A lone valine sits just past a run of charged residues, two lysines and a glutamate, on a strand of the autoinducer 2-degrading protein LsrG. That strand and the helical surface nearby formed the site for a series of nanobody candidates, each made from the current lead and compared with it. Every structure and binding change here came from a computational model, and none was measured.

The target sequence: MYAVCVTFHIRPDAFDKFLRRMHQQADDSLSKEEGCHRFDVCHDGGLSSAIFLYELYEDRRAFELHSESEHFLAFDAEVSGWTLKKEVSTFENVRPGGP

The starting nanobody: QVQLVESGGGLVQAGGSLRLSCAASGRTDGIQSMGWYRQAPGKQRELVAAITSSGRTNYGDFVKGRFTISRGNAKNTVYLQMNSLSVEDTAVYYCAATDYEFKNNGGLFGKLYDYWGQGTQVTVSS

Here is the predicted structure of the unmutated complex.
Amino acid sequence: MYAVCVTFHIRPDAFDKFLRRMHQQADDSLSKEEGCHRFDVCHDGGLSSAIFLYELYEDRRAFELHSESEHFLAFDAEVSGWTLKKEVSTFENVRPGGP
Amino acid sequence: QVQLVESGGGLVQAGGSLRLSCAASGRTDGIQSMGWYRQAPGKQRELVAAITSSGRTNYGDFVKGRFTISRGNAKNTVYLQMNSLSVEDTAVYYCAATDYEFKNNGGLFGKLYDYWGQGTQVTVSS
């Protein structure tokens, strides 16, 4: 398993539309990528204008395929103008919780 | 739009040293991480070195302490000091940049880089 934790810092005036687009990207990854096992979208209702992602993939190669996918590239291009900063942590040692 | 321009490539004898430079221009305020990749004929592009805005570095396994990545004062320039070169280091060296800030060393590979230079040839002769 390969975990990817992302924090987006978003222009406050774009938070709501970013969140809607982020939900669509999460759904696309889960439905279109065999190697995407989990894609959680976390936020505080816009108080900090930030979104945290917990993403779980089969392996690092599955994450690389995600980053090359047409649906991700479309997402990345659309949100780039709304994004102030992206932070990423990755983990190769994962004990998945739950079913 | 961001442009990356490499310089410092060329012909060098085995055992020698070379210093590559990469300058970023255009809309550079979003760049968080920069790095160097290389590609030899018939081989896949591979990580040489990467550096984040916080100064964290990562190196390909083949580097074995011979190369050092550093960032210039303006943060829009990165350097690769290459020492103890061998013929196996012959490749085109590419500068790359991304708006991702990596908070640990795990995410410095490949497909997260959005901007690429045209490459500079390094040739090591025996």
């Amino acid at each position: 398993m390969y975990a990817v934790c992302v924090t987006f810092h978003i222009r406050p005036d774009a938070f709501d539309k970013f969140l809607r687009r982020m939900h669509q990207q999460a759904d696309d990854s889960l439905s279109k990528e065999e190697g995407c096992h989990r894609f959680d979208v976390c936020h505080d209702g816009g108080l900090s204008s930030a979104i945290f992602l917990y993403e779980l993939y089969e392996d690092r190669r599955a994450f690389e395929l995600h980053s090359e996918s047409e649906h991700f590239l479309a997402f990345d291009a659309e949100v780039s103008g709304w994004t102030l900063k992206k932070e990423v942590s990755t983990f190769e040692n994962v004990r998945p919780g739950g079913p | 739009q961001v442009q990356l321009v490499e310089s410092g490539g060329g012909l060098v004898q085995a055992g020698g040293s070379l210093r590559l430079s990469c300058a970023a221009s255009g809309r550079t305020d979003g760049i968080q991480s920069m790095g160097w990749y290389r590609q030899a004929p018939g081989k896949q592009r591979e990580l040489v070195a990467a550096i984040t805005s916080s100064g964290r570095t990562n190196y390909g396994d083949f580097v074995k302490g011979r190369f050092t990545i550093s960032r210039g004062n303006a943060k829009n320039t990165v350097y690769l000091q290459m020492n103890s070169l061998s013929v196996e280091d012959t490749a085109v060296y590419y500068c790359a940049a991304t708006d991702y800030e990596f908070k640990n060393n795990g995410g410095l590979f490949g497909k997260l880089y959005d901007y690429w230079g045209q490459g500079t040839q390094v040739t090591v002769s025996s």

Numbering runs sequentially along each chain, without an antibody scheme. The starting binder met LsrG through its CDR3 loop, where Glu101 and Lys103 formed backbone hydrogen bonds with the target strand at Lys86 and Val88. Farther along, binder Lys111 and Leu112 rested against the helix bearing target Phe63 and Glu68.

In simulations of the complex, the p.Asn104Asp candidate was predicted to bind far less favorably than the start. Binder Asn104 had lain against target Ser89 and hydrogen-bonded to the backbone of Thr90, whereas the aspartate version could not be placed reliably. Aspartate has a similar shape but is charged and lacks the amide's hydrogen-bond donor, which may explain the loss.

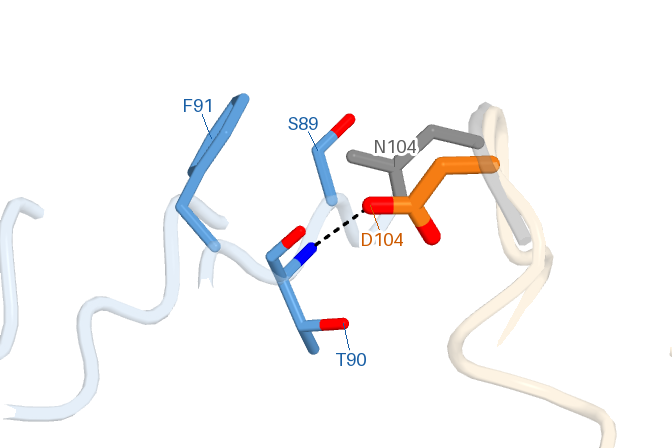
The p.Asn104Asp swap, with the old side chain in gray, the new one in orange and target Ser89, Thr90 and Phe91 in blue. In every panel, a dashed line is a polar contact in that particular model; the text counts only contacts that most of the models share.

With p.Tyr100Gly, the predicted association deteriorated sharply. The binder's tyrosine had covered target Lys86 and Val88, and without it no dependable binding mode emerged. Glycine removes the ring and loosens the backbone, both plausible costs beside a paired strand.

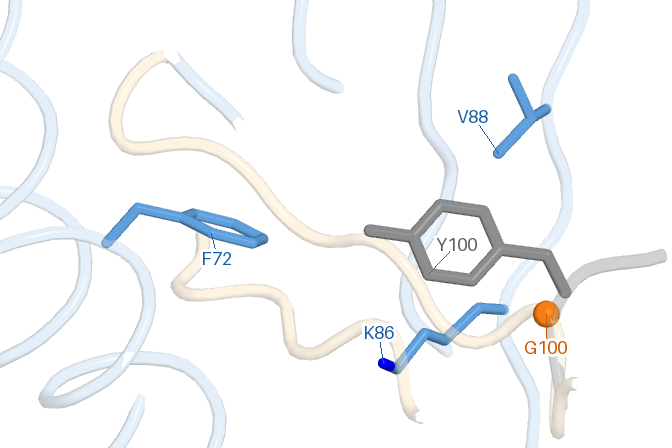
The p.Tyr100Gly variant laid onto the earlier pose, near target Phe72, Lys86 and Val88.

For p.Glu101Gln, computed affinity was greatly diminished. Binder Glu101 had formed a salt bridge with target Lys85, although it also sat near the negative Glu87. Neutral glutamine left the complex poorly defined, suggesting that the attraction mattered more than the repulsion.

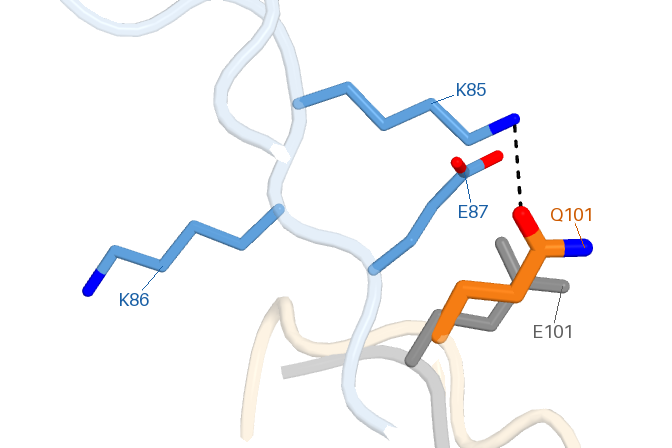
The p.Glu101Gln swap beside target Lys85, Lys86 and Glu87.

The predicted effect of p.Tyr100Trp on binding was favorable, and this candidate became the current lead. Tryptophan kept the contacts with target Lys86 and Val88 and extended to Val6, Phe8 and Glu87, while binder Glu101 also settled against Glu87. The larger ring system probably buried hydrophobic surface that tyrosine could not reach.

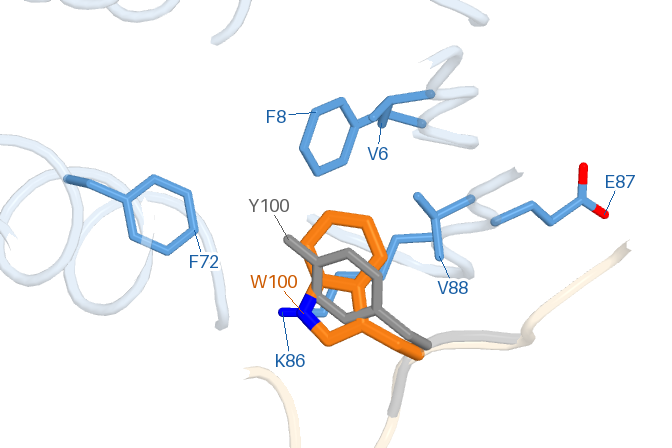
The p.Tyr100Trp swap among target Val6, Phe8, Phe72, Lys86, Glu87 and Val88.

When p.Glu101Gln was introduced into this new lead, the model predicted much looser binding. The glutamate had still been paired with target Lys85, and replacing it again left the binder's position uncertain. Tryptophan next door apparently could not compensate for the missing charge.

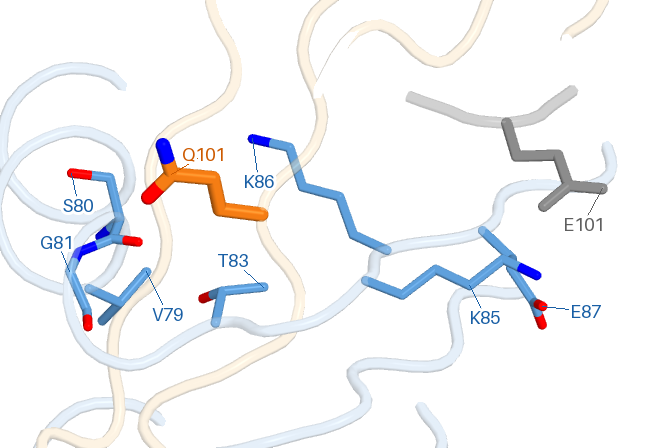
The p.Glu101Gln variant laid onto the earlier pose, with target residues including Lys85, Lys86 and Glu87.

In the simulated complex, p.Lys111Leu was predicted to bind far less favorably than the current lead. Binder Lys111 had leaned on target Glu68 and formed a salt bridge with it. Leucine yielded no convincing arrangement, perhaps because a greasy side chain offers nothing to this polar stretch of helix.

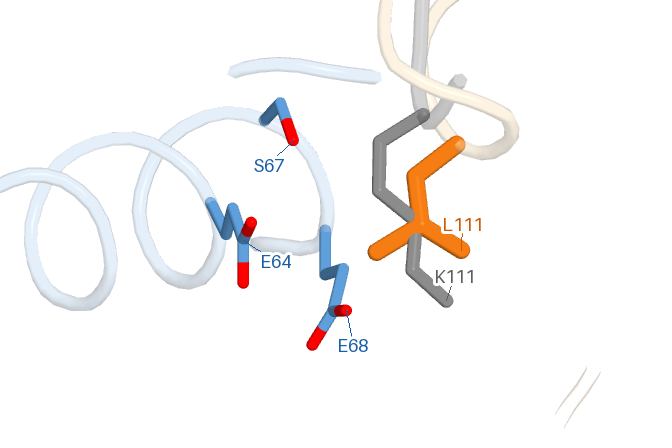
The p.Lys111Leu swap facing target Glu64, Ser67 and Glu68.

With p.Lys111Ser, the modelled association improved, and the swap was carried forward. Serine gave up the salt bridge but stayed against target Glu68 and gained a hydrogen bond to Ser67. A positive charge was therefore dispensable here, and a short polar group may cost less to hold in place than a flexible lysine.

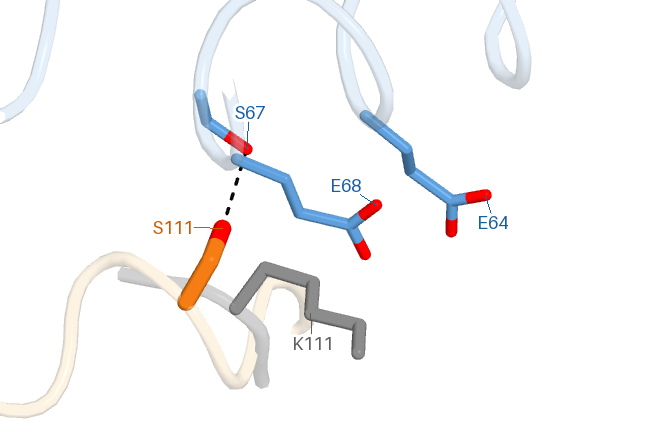
The p.Lys111Ser swap facing target Glu64, Ser67 and Glu68.

For p.Ser111Met, predicted affinity fell far below that of the current lead. Methionine removed the hydroxyl that had bonded to target Ser67, and the model could no longer dock the binder with confidence. As with leucine, a nonpolar side chain seemed ill suited to this spot.

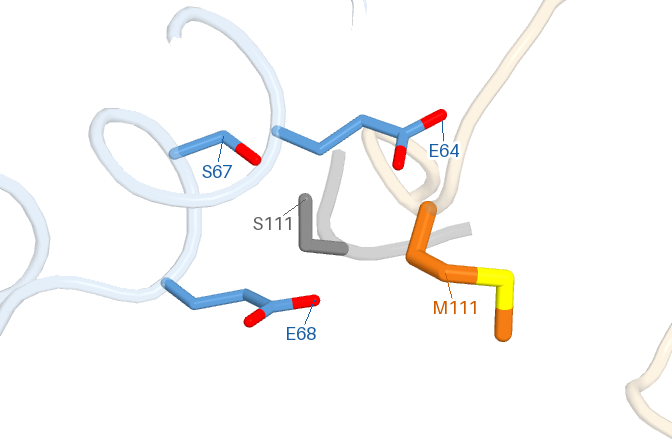
The p.Ser111Met swap next to target Glu64, Ser67 and Glu68.

The computed effect of p.Thr98Ser/p.Phe109Pro on binding was strongly favorable, and both swaps joined the lead. Binder position 98 made no lasting target contact with either side chain. Binder Phe109 had by now spread across target Tyr2, Arg60, Phe63 and Glu64, whereas proline sat against Phe63 and Thr90. Elsewhere, binder Glu101 eased away from target Glu87, and binder Phe102 and Lys103 lost their packing against Val88.

These contacts alone did not explain the gain. Proline may have stiffened the loop in a useful shape, but neither swap was tested alone, so neither could take the credit.

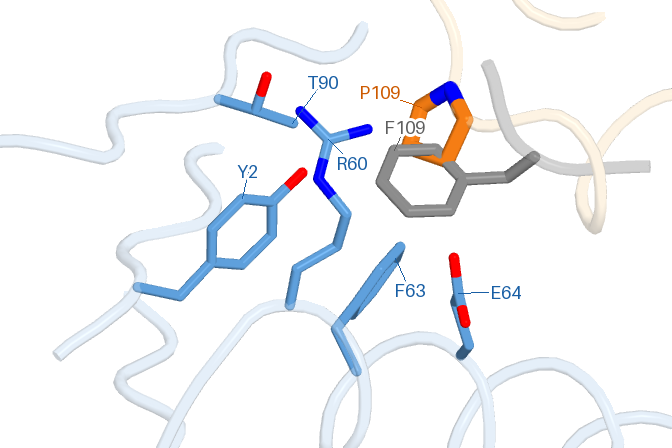
The p.Phe109Pro swap among target Tyr2, Arg60, Phe63, Glu64 and Thr90.

Introducing p.Asp99Leu/p.Phe102Val gave much looser predicted binding. Binder Asp99 had formed a salt bridge with target Lys86, which leucine only grazed, while position 102 remained at the fringe of target Val88. Binder Asp114 picked up a salt bridge to Lys86 and binder Leu112 met Val88, without rescuing the candidate. Losing the Asp99 pairing was a likely cause, though the valine may have contributed.

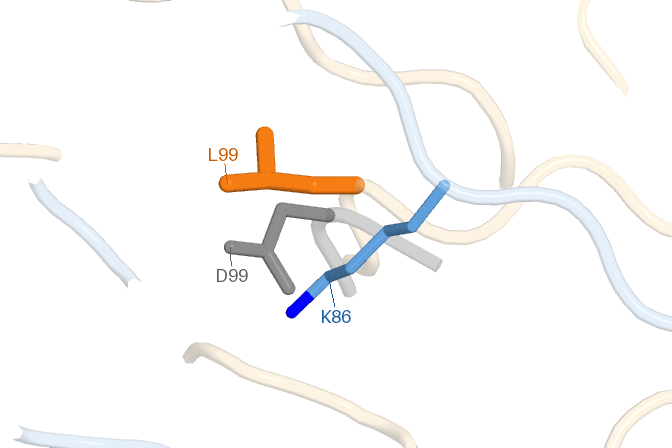
The p.Asp99Leu swap beside target Lys86.

In simulations, p.Phe102Trp/p.Asn104Leu was predicted to bind less favorably than the current lead. Tryptophan at binder position 102 hardly reached target Val88, just like phenylalanine. Leucine at 104 touched target Ser89 and Phe91 but lost the hydrogen bond to the Thr90 backbone, possibly a poor trade, although the two swaps could not be separated.

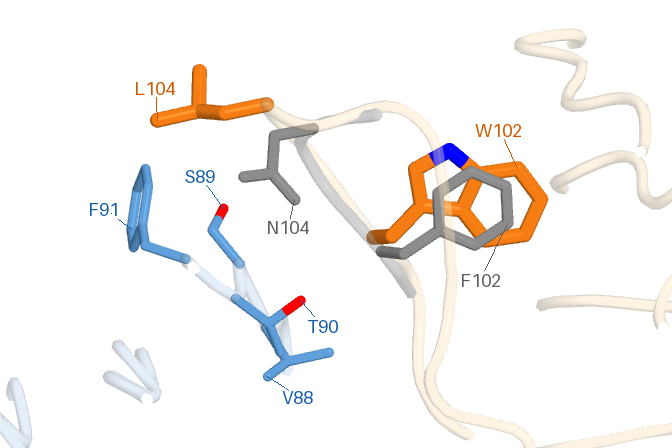
The p.Phe102Trp/p.Asn104Leu swaps along target Val88, Ser89, Thr90 and Phe91.

With p.Gly106Leu, the predicted association deteriorated greatly. Binder Gly106 had only brushed target Thr90; leucine found no stable contact, and the binder shifted on the target. Glycine can adopt backbone angles that other residues resist, so it may have been supporting the loop's shape.

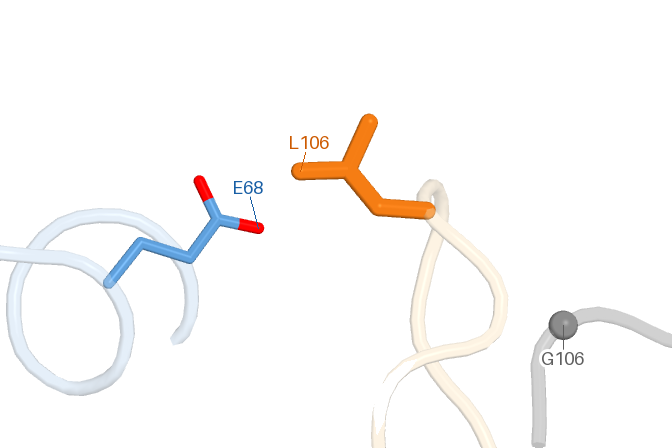
The p.Gly106Leu swap, with the old binder laid onto the new pose and target Glu68 drawn.

For p.Asn104His, computed affinity was diminished. Histidine preserved both the contact with target Ser89 and the hydrogen bond to the Thr90 backbone, and added packing against Thr90 and Phe91. The contacts did not account for the decline, though the smaller asparagine may simply have fitted better.

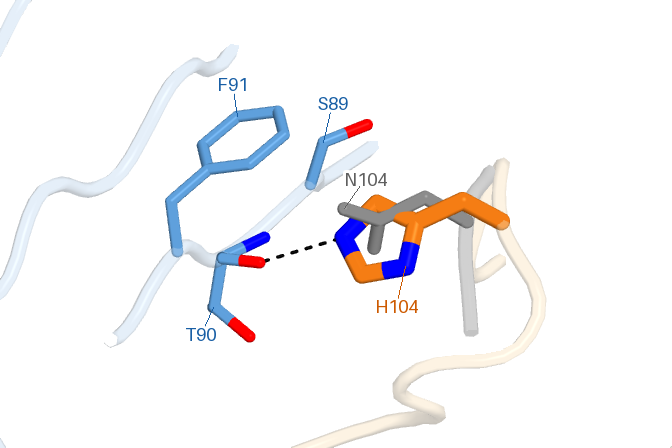
The p.Asn104His swap against target Ser89, Thr90 and Phe91.

The modelled effect of p.Lys103Tyr/p.Ser111Thr on binding was unfavorable. Tyrosine kept the backbone pairing with target Val88 and added a hydrogen bond to Glu87. Threonine kept the bond to target Ser67 and also touched Glu64 and Glu68. Removing a positive charge beside Glu87 or crowding the helix could have hurt, but the contacts singled out neither swap.

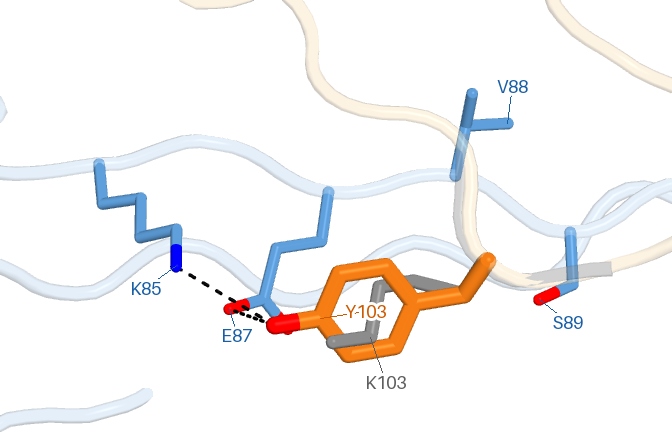
The p.Lys103Tyr swap near target Lys85, Glu87, Val88 and Ser89.

When p.Leu108Ile was introduced, the model predicted looser binding. Both side chains merely skimmed target Val88, so the interface offered no clear reason. Isoleucine branches closer to the backbone and might have disturbed the loop.

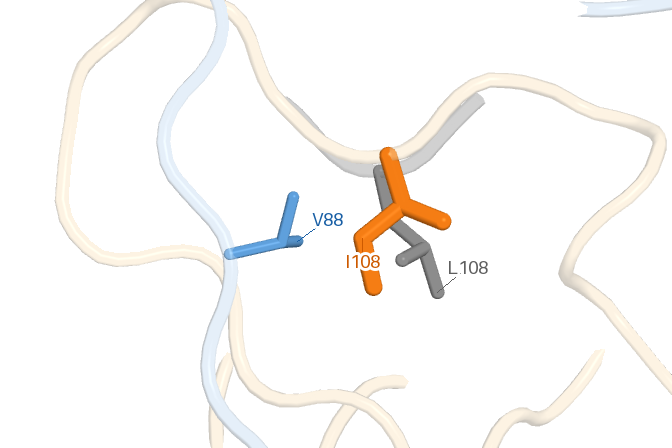
The p.Leu108Ile swap near target Val88.

In the simulated complex, p.Gly107Leu was predicted to bind far less favorably than the current lead. Glycine had made glancing contact with target Thr90, and leucine did no more than graze Arg60 and Thr90. Meanwhile, binder Pro109 lost its hold on Thr90, hinting that the added bulk had distorted this turn.

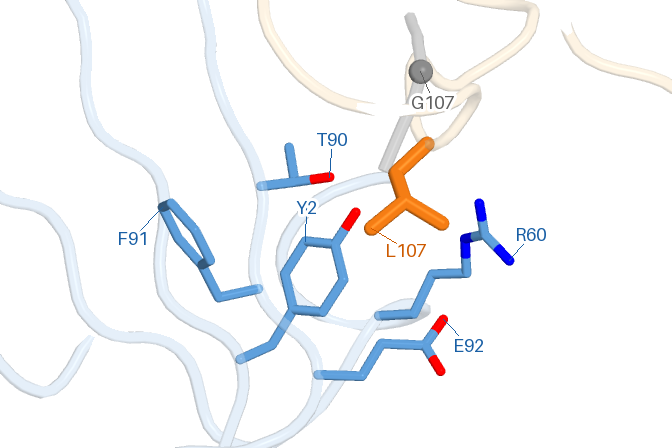
The p.Gly107Leu swap among target Tyr2, Arg60, Thr90, Phe91 and Glu92.

With p.Trp100Val, the predicted association deteriorated. Valine still met target Lys86 and Val88 but fell short of Val6, Phe8 and Glu87. The binder adjusted elsewhere: Glu101 settled against target Glu87, Pro109 traded target Thr90 for Glu64, and Ser111 bonded to the backbone of target Ser67. None of this appeared to replace the reach of tryptophan.

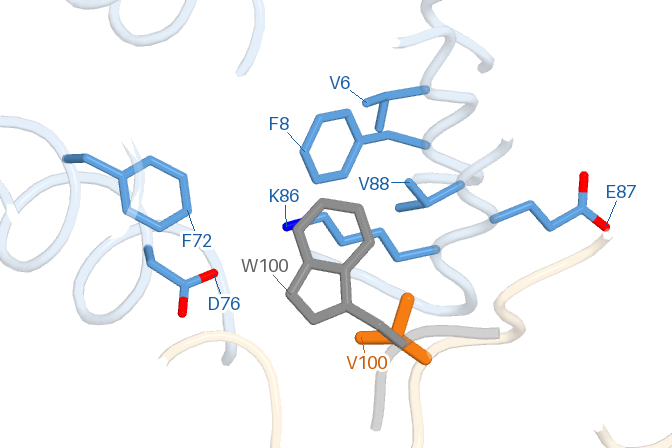
The p.Trp100Val swap among target residues including Val6, Phe8, Lys86, Glu87 and Val88.

The best design of the series therefore carried p.Thr98Ser/p.Tyr100Trp/p.Phe109Pro/p.Lys111Ser. It had a confidently modelled interface and was predicted to bind far better than the start.

Its sequence: QVQLVESGGGLVQAGGSLRLSCAASGRTDGIQSMGWYRQAPGKQRELVAAITSSGRTNYGDFVKGRFTISRGNAKNTVYLQMNSLSVEDTAVYYCAASDWEFKNNGGLPGSLYDYWGQGTQVTVSS

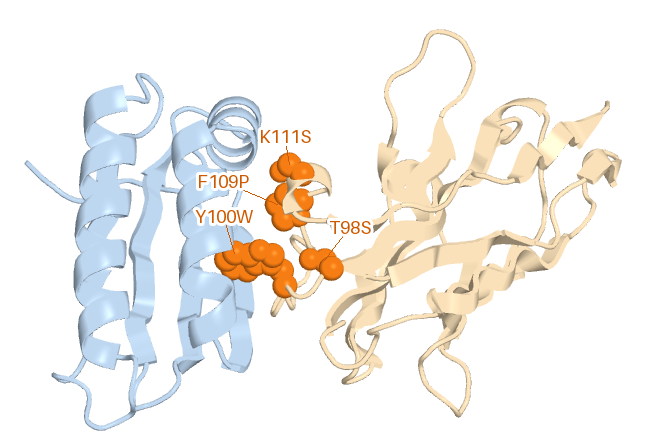
The whole final complex, with the target in pale blue, the binder in pale orange and the side chains that differ from the start as orange spheres.

Overall, the predictions favored a loop that paired its backbone with target Lys86 and Val88 through binder positions 101 and 103, with acidic side chains facing the target's lysines. Glutamate at 101 had the firmest support, while aspartate at 99 and lysine at 103 were changed only in double swaps. Binder position 100 did best with a large aromatic reaching target Val6 and Phe8, position 104 with a compact, neutral amide bonding to the Thr90 backbone, and position 111 with a small hydroxyl group for target Ser67. Proline at 109, favored together with serine at 98, joined binder Leu112 against target Phe63.

The predictions argued against shrinking binder residue 100, neutralizing 101, placing an acid or a bulkier group at 104, or making 111 hydrophobic. They also favored leaving Gly106, Gly107 and Leu108 alone: these binder residues scarcely touched LsrG, but they may have shaped the loop for the residues that did.